Side-chain swaps in a nanobody directed at RbfA

The site on 30S ribosome-binding factor RbfA from Aquificota poses a problem of mixed chemistry. Its largely helical surface sets aliphatic and aromatic side chains beside glutamates and a lysine, so a binder must cover nonpolar patches without stranding charges away from water. All structures and binding effects described here were computed, and none is an experimental measurement.

Target sequence: MARRSHKSEKVNEAIKRALSEIFLEELPPEAGNMITVLRVDTAKDLSKAEVYISSLKDTEKIVEELNQKSGYIRYLLGQKIKIRKLPELHFIHVPELPL

Starting nanobody (VHH): AVQLQASGGGFVQPGGSLRLSCAASGFTVSSYAMGWFRQAPGKEREFVSAIYALLGWTYYADSVKGRFTISRDNSKNTVYLQMNSLRAEDTATYYCARSKIGKKLGPNLRDNVDVWGQGTQVTVSS

Predicted structure:
Amino acid sequence: MARRSHKSEKVNEAIKRALSEIFLEELPPEAGNMITVLRVDTAKDLSKAEVYISSLKDTEKIVEELNQKSGYIRYLLGQKIKIRKLPELHFIHVPELPL
Amino acid sequence: AVQLQASGGGFVQPGGSLRLSCAASGFTVSSYAMGWFRQAPGKEREFVSAIYALLGWTYYADSVKGRFTISRDNSKNTVYLQMNSLRAEDTATYYCARSKIGKKLGPNLRDNVDVWGQGTQVTVSS
């Protein structure tokens, strides 16, 4: 697993930034900082991206909903960034990873 | 053609209830932030409530919080506003609104509205 290549890190950071913008734009004003994108790990072939999420409360429920709507979120992502292949998104709540 | 058809307004006594409906055509309501604004005579159109596309979260103006409930029925492509414990100050024309895609609805965010419905009158009087 190539987690630290410069090319991989550029893609991860682009996706992280775009998803953070999507969440700020798609949520109510008071909820805008309730969901944080902590990290993005994108496969080398760009087939999928694992997106690590924290939130102020109900993170498991929020992540479940994000995964149910991953196709819509992927569509929005495609409007914000231009990469050769737009990965499938898999959202993961953070219970055991250091912040 | 994109249209929003609001209905369900009427005359009601204080403490009463009404349910407003906003039937949409030409687009899918679950793909946009949808909401309600209202305008009393001589006042600016003000935000009432919104339901957001991504997580279906709801947002309410302070003046209606706890009394009004916004919801949507995707099978009917319709947004509702259940208004309970109505007061005289709730008297206004109520407008259904669709956001620009990917944009918020809320107080002072009227410019993010892409499509307005025709109003439906709500009158609360003893």
């Amino acid at each position: 697993m190539a987690r630290r290549s410069h090319k991989s890190e550029k893609v991860n950071e682009a996706i992280k930034r775009a998803l953070s913008e999507i969440f700020l734009e798609e949520l109510p004003p008071e909820a805008g900082n309730m969901i944080t994108v902590l990290r993005v790990d994108t496969a080398k072939d760009l087939s999928k991206a694992e997106v690590y999420i924290s939130s102020l409360k109900d993170t498991e429920k929020i992540v479940e909903e994000l995964n149910q709507k991953s196709g819509y979120i992927r569509y929005l992502l495609g409007q914000k960034i231009k990469i050769r292949k737009l990965p499938e998104l898999h959202f993961i709540h953070v219970p055991e990873l250091p912040l | 053609a994109v249209q929003l058809q609001a209905s369900g307004g009427g005359f009601v006594q204080p403490g009463g209830s009404l349910r407003l409906s906003c039937a949409a055509s030409g687009f899918t309501v679950s793909s946009y932030a949808m909401g309600w604004f209202r305008q009393a005579p001589g006042k600016e159109r003000e935000f009432v409530s919104a339901i957001y596309a991504l997580l279906g979260w709801t947002y309410y103006a302070d003046s209606v919080k706890g009394r009004f409930t916004i919801s949507r029925d995707n099978s009917k492509n319709t947004v509702y506003l259940q208004m309970n414990s109505l007061r005289a100050e709730d008297t206004a024309t109520y407008y259904c609104a669709r956001s620009k895609i990917g944009k918020k609805l809320g107080p002072n965010l009227r410019d993010n509205v892409d499509v307005w419905g025709q109003g439906t009158q709500v009158t609360v009087s003893s």

Numbering runs sequentially along each chain and follows no antibody scheme. Each mutant was made from, and compared with, the best design so far, called the baseline.

1. S31N, in CDR1, was predicted to boost binding. Asparagine kept serine's backbone hydrogen bond to target Y72 and also lay against that residue, while binder S30 gained a backbone bond to target K69. These additions probably explained the gain, and the swap was retained.

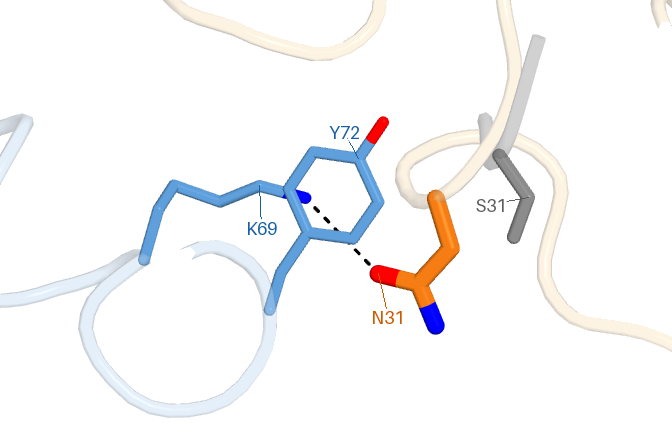
S31N beside target K69 and Y72, with the old side chain gray, the new one orange and target residues blue. Each close-up shows one of several predicted models, with close polar atoms joined by dashes; the text counts only contacts that most of the models share.

2. Y52S, in CDR2, scored above the baseline and was kept. Tyrosine had rested on target E26, L27 and P28, whereas serine touched only E26 and hydrogen-bonded to it. Binder L54 and L55 gained backbone bonds to that glutamate, suggesting that a smaller residue let the loop settle around it.

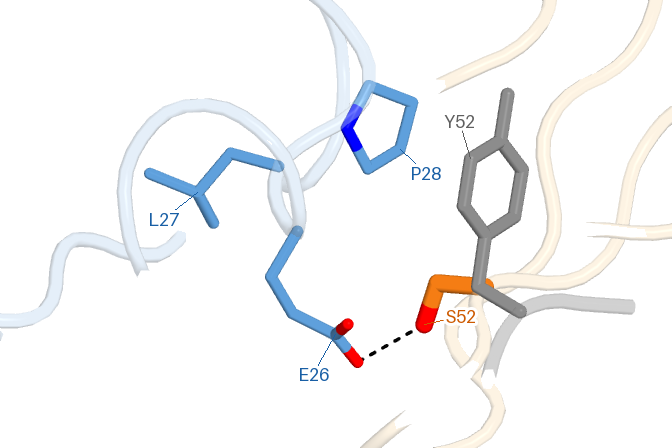
Y52S with target E26, L27 and P28.

3. A53Y, in CDR2, was predicted to be advantageous and was carried forward. Alanine had offered only a backbone bond to target K69. Tyrosine preserved this, added hydrogen bonds to target E26 and the I22 backbone, and covered I22, E25, E26 and L76, plausibly burying more surface.

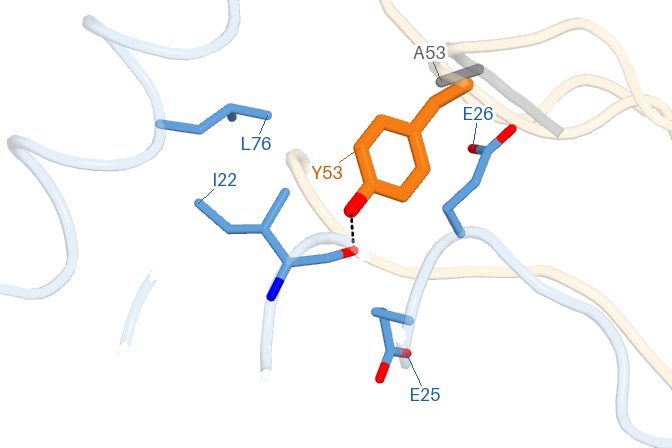
A53Y with target I22, E25, E26 and L76.

4. Y53A+W57V+K104R was predicted to bind better and became the baseline. The restored alanine touched only target Y72, and valine in CDR2 exchanged tryptophan's contacts with target L27 and N33 for P28 and A31. In CDR3, lysine had bonded to target E25 and the L27 backbone, while arginine bonded to the L24 and E25 backbones and met P29. Binder K103 also gained a salt bridge to target E25. No single swap could be credited.

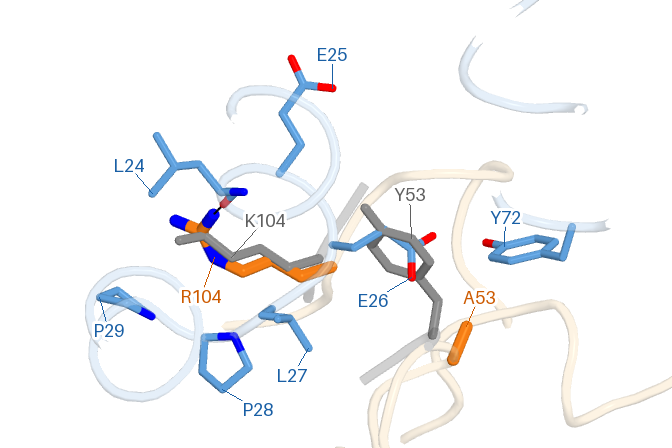
Y53A+K104R with target L24, E25, E26, L27, P28, P29 and Y72.

5. L55G, in CDR2, was predicted to diminish binding sharply. Leucine had nestled among target L27, I62, E65 and L66, but glycine only grazed E65. Leaving this mostly hydrophobic patch uncovered was the likely cost, perhaps along with a looser loop.

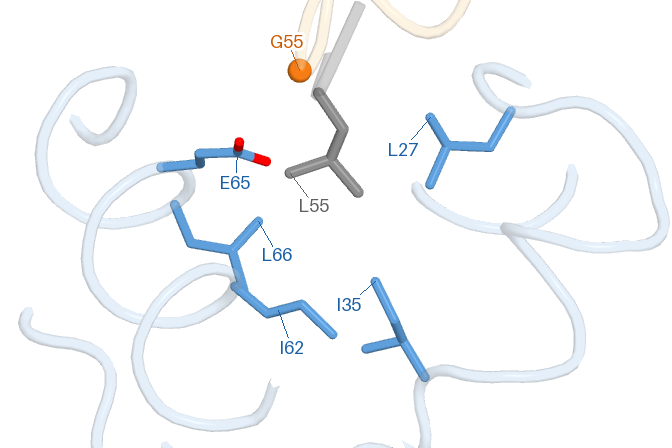
L55G with target L27, I35, I62, E65 and L66.

6. S30G+L55R+G102S, spanning all three CDRs, scored far below the baseline. Binder S30 and G102 had made backbone bonds to target K69 and E26, respectively. The mutant could not be placed reliably, so its contacts were unknown, though a charge in leucine's nonpolar patch was one plausible liability.

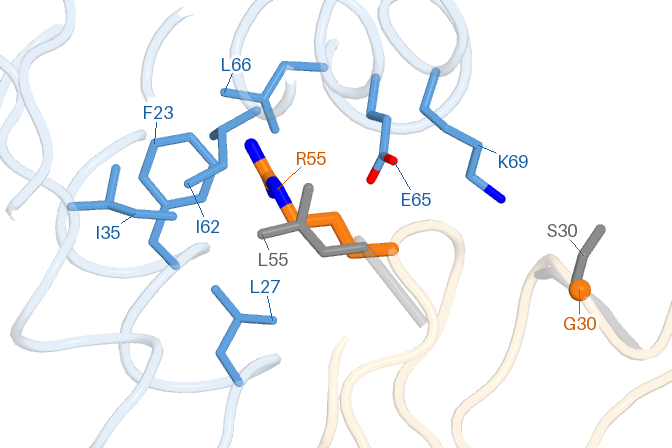
S30G+L55R overlaid on the baseline pose, near target L27, I62, E65, L66 and K69.

7. For A53E+L54I+G102K, predicted affinity was much lower. The pose shifted, and glutamate traded alanine's contact with target Y72 for backbone bonds to E26 and K69. In CDR2, L54 had touched target F23, E26, K69, Y72 and I73, of which isoleucine kept E26 and I73. Lysine lost glycine's bond and approached target K80, a possible repulsion that this combination did not isolate.

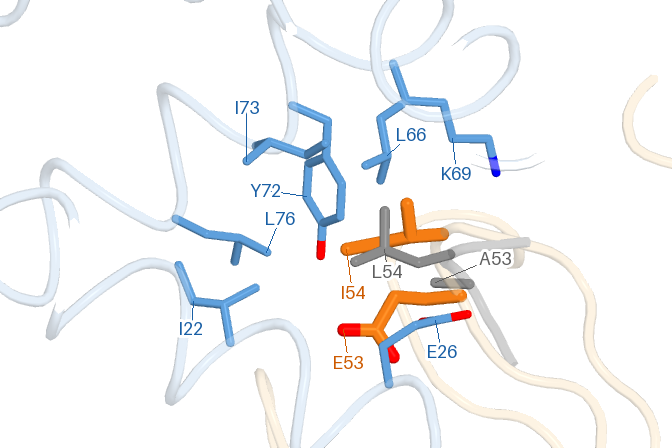
A53E+L54I near target E26, K69, Y72 and I73.

8. L54V was predicted to bind worse. Valine retained most of leucine's partners but fell short of target F23, and binder N31 and R104 lost their bonds to target K69 and L24, respectively. New bonds from neighboring residues to target E26 apparently did not compensate.

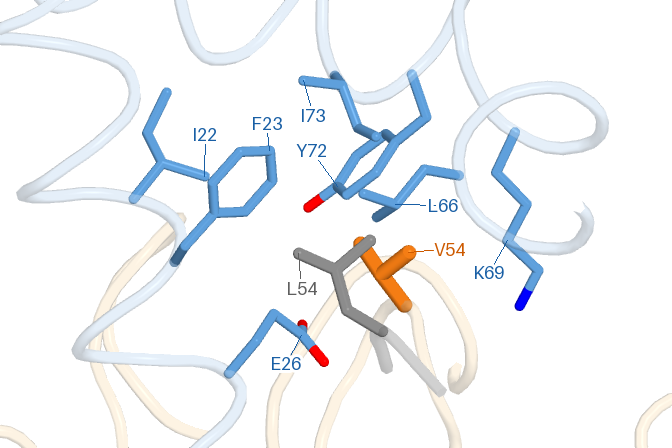
L54V near target F23, E26, K69, Y72 and I73.

9. K103N, in CDR3, was predicted to be severely damaging. Lysine's salt bridge to target E25 disappeared, and the shorter, neutral asparagine hardly reached E25 or E26. The charge pair therefore appeared to be a major support of the interface.

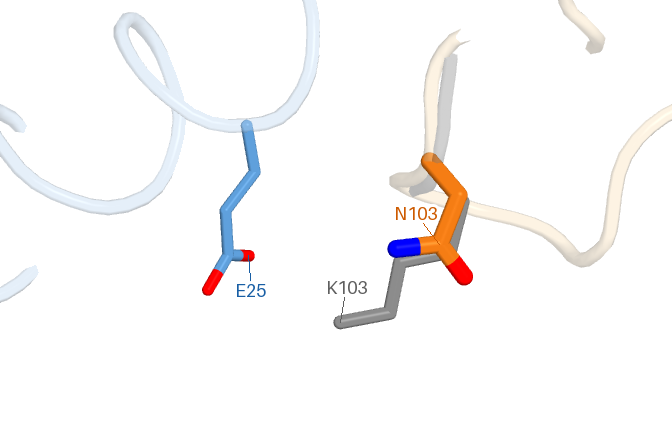
K103N with target E25.

10. V57S+I101L+R104Y scored far below the baseline. Serine gave up valine's packing against target P28 and A31, and in CDR3 leucine met target Y75 and L76 where isoleucine had met Y72 and Y75. Tyrosine lay along target E26, L27 and P28 but lacked arginine's bond to the L24 backbone. Any of these losses could have contributed.

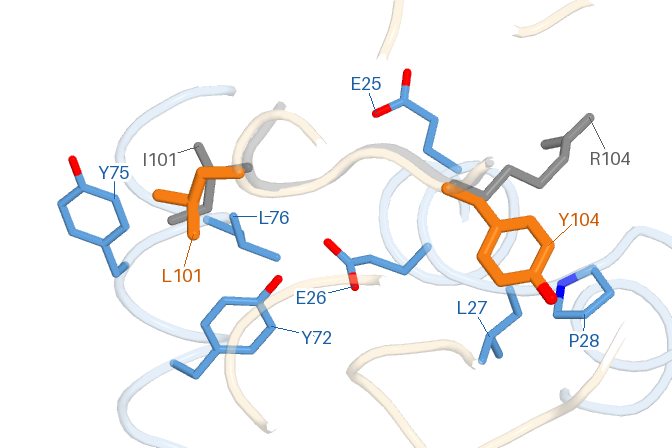
I101L+R104Y with target E25, E26, L27, P28, Y72, Y75 and L76.

11. L54D+L55N+V57N was predicted to diminish binding greatly. No dependable pose emerged. The swaps made three aliphatic CDR2 residues polar or charged, which presumably suited the nonpolar surface around target F23, L27, P28 and I62 poorly.

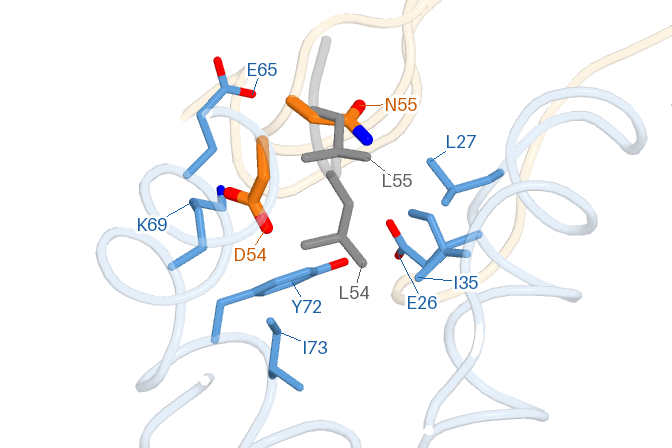
L54D+L55N overlaid on the baseline pose, near target E26, L27, E65, K69 and I73.

12. With L54R+L55V+Y59I, predicted affinity was far lower. Binder Y59, in CDR2, had rested on target P28, but the mutant's placement was too uncertain to assign contacts. Charge at 54 and shorter reach at 55 were possible causes, and the effect of Y59I could not be separated.

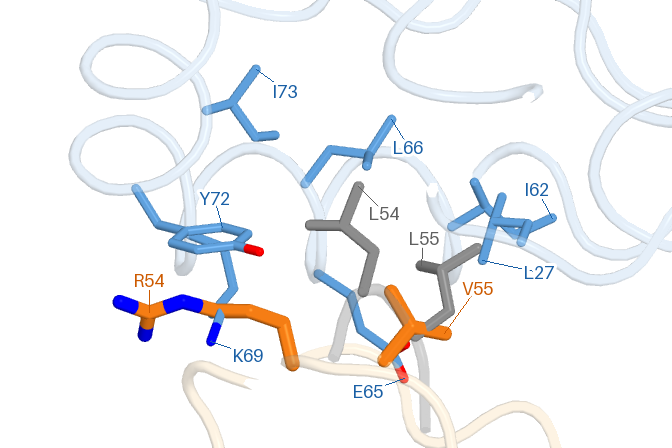
L54R+L55V overlaid on the baseline pose, near target L27, I62, L66, K69, Y72 and I73.

13. G102R was predicted to bind much worse. Glycine had formed a backbone bond to target E26, and the arginine mutant gave no trustworthy pose. The loop may have needed glycine's small size or backbone freedom here.

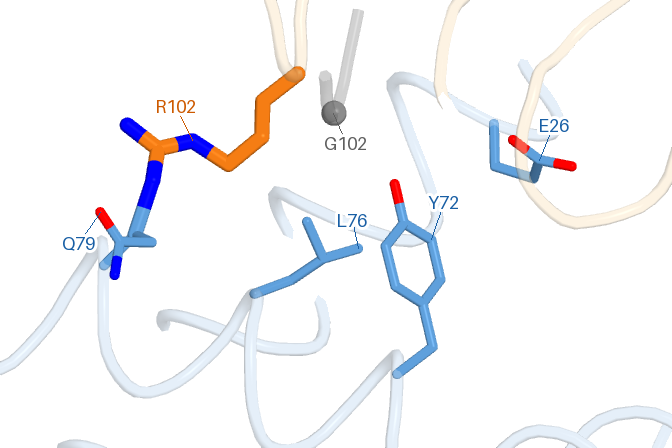
G102R with target E26, Y72, L76 and Q79.

14. L54K was predicted to be highly damaging. Its binding geometry remained unresolved. In leucine's place, lysine would have brought a positive charge near nonpolar target F23 and I73 and the like-charged K69, probably an unfavorable setting.

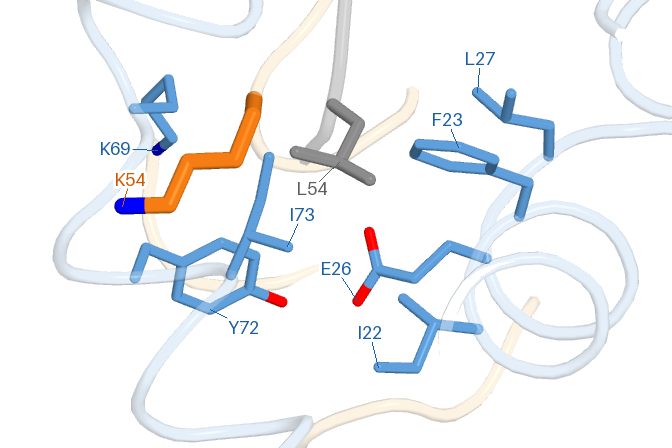
L54K overlaid on the baseline pose, near target F23, E26, K69, Y72 and I73.

15. V57I+I101L+R104N scored far below the baseline. Isoleucine at 57 kept target P28 and exchanged A31 for M34, while leucine at 101 again left target Y72 for L76. Asparagine bonded to the target L27 backbone in place of arginine's bonds to L24 and E25. The parallel with mutant 10 pointed toward CDR3, although both also altered position 57.

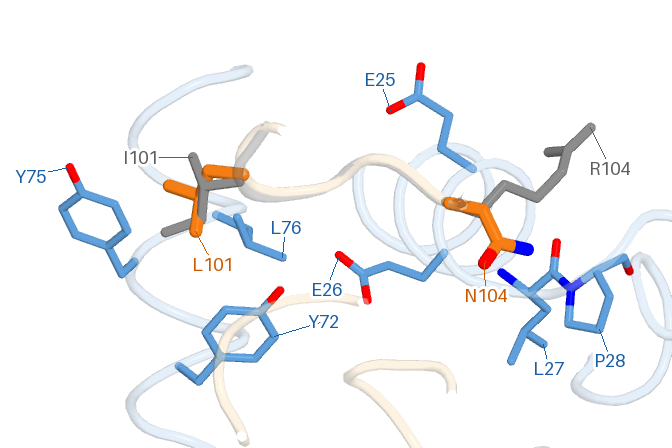
I101L+R104N with target E25, E26, L27, P28, Y72, Y75 and L76.

16. L54F had lower predicted affinity. The ring kept most of leucine's partners, lost target K69 and reached I22 and L76. Meanwhile binder N31 lost its bond to target K69, and binder A53 and L55 came away from target Y72 and L27, respectively. The extra bulk may have unsettled its neighbors.

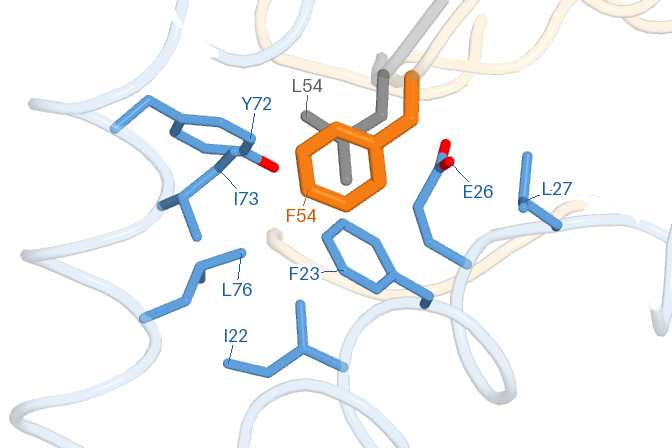
L54F with target I22, F23, E26, L27, Y72, I73 and L76.

17. S30D was predicted to be tolerated, scoring about level with the baseline, and was not adopted. Both residues made the same backbone bond to target K69, which probably depended little on the side chain. No salt bridge appeared.

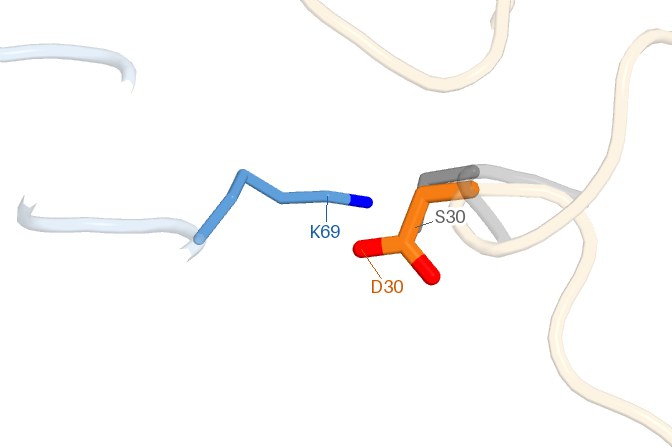
S30D with target K69.

18. L55Q was predicted to bind far worse. Glutamine hydrogen-bonded to target E26 and the backbones of F23, M34 and I35, but abandoned leucine's contacts with I62, E65 and L66. The new bonds seemingly failed to repay the lost packing and the cost of stripping water from an amide.

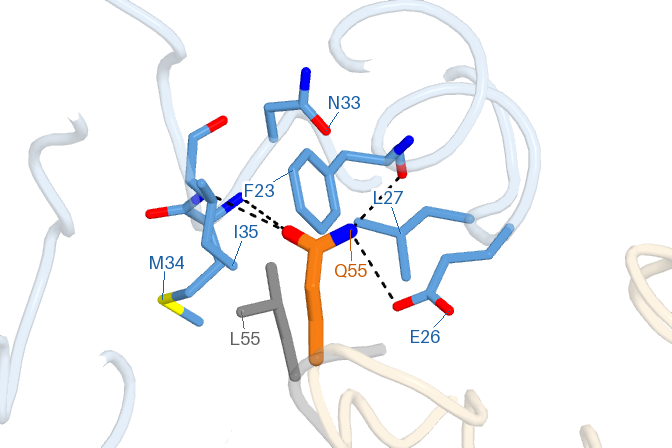
L55Q, with the baseline overlaid on the mutant's pose, near target F23, E26, L27, N33, M34 and I35.

19. L55I+G102R+R104Y was predicted to diminish binding strongly. Isoleucine kept target L27 and I62 and gained I35, but lost E65 and L66. Arginine replaced glycine's bond to target E26 with a salt bridge to E25 and contact with L76. Tyrosine lay on target L27, P28 and P29 without the former hydrogen bonds. G102R had been predicted to be damaging alone and may have accounted for much of the drop.

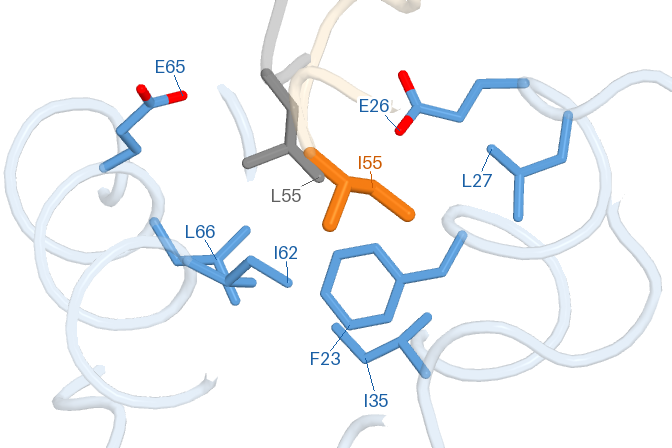
L55I near target L27, I35, I62, E65 and L66.

The best design was mutant 4, which differed from the start by S31N+Y52S+W57V+K104R. Its predicted affinity was far higher than that of the starting nanobody, and its interface was modelled with confidence.

Final sequence: AVQLQASGGGFVQPGGSLRLSCAASGFTVSNYAMGWFRQAPGKEREFVSAISALLGVTYYADSVKGRFTISRDNSKNTVYLQMNSLRAEDTATYYCARSKIGKRLGPNLRDNVDVWGQGTQVTVSS

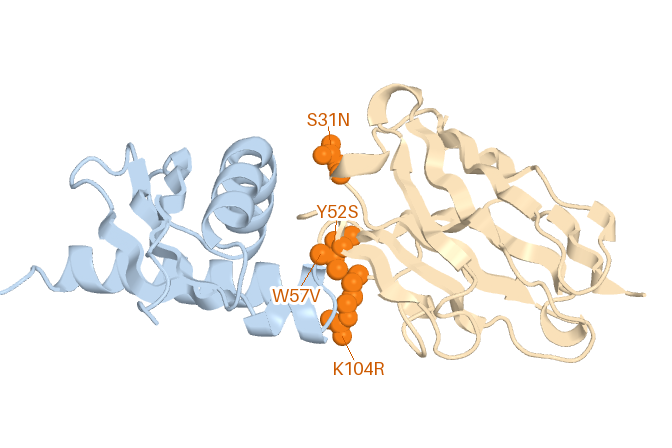
The final complex, with the target pale blue, the binder pale orange and side chains that differ from the start as orange spheres.

Overall, the predictions favored a hydrophobic CDR2 core supported by polar contacts. Leucine was preferred at binder position 54, against target F23, Y72 and I73, and at 55, against target L27, I62 and L66. In CDR3 they favored glycine at 102 beside target E26 and a positively charged lysine at 103 paired with target E25. Asparagine at 31 and a small serine at 52 each scored above the starting residue, whereas support for binder V57, I101 and R104 came only from combined swaps. The predictions argued against shrinking, enlarging or charging binder L54, truncating L55 or making it polar, adding bulk at 102, and neutralizing 103. Extra contacts or hydrogen bonds did not make up for disturbing the fit of the two leucines.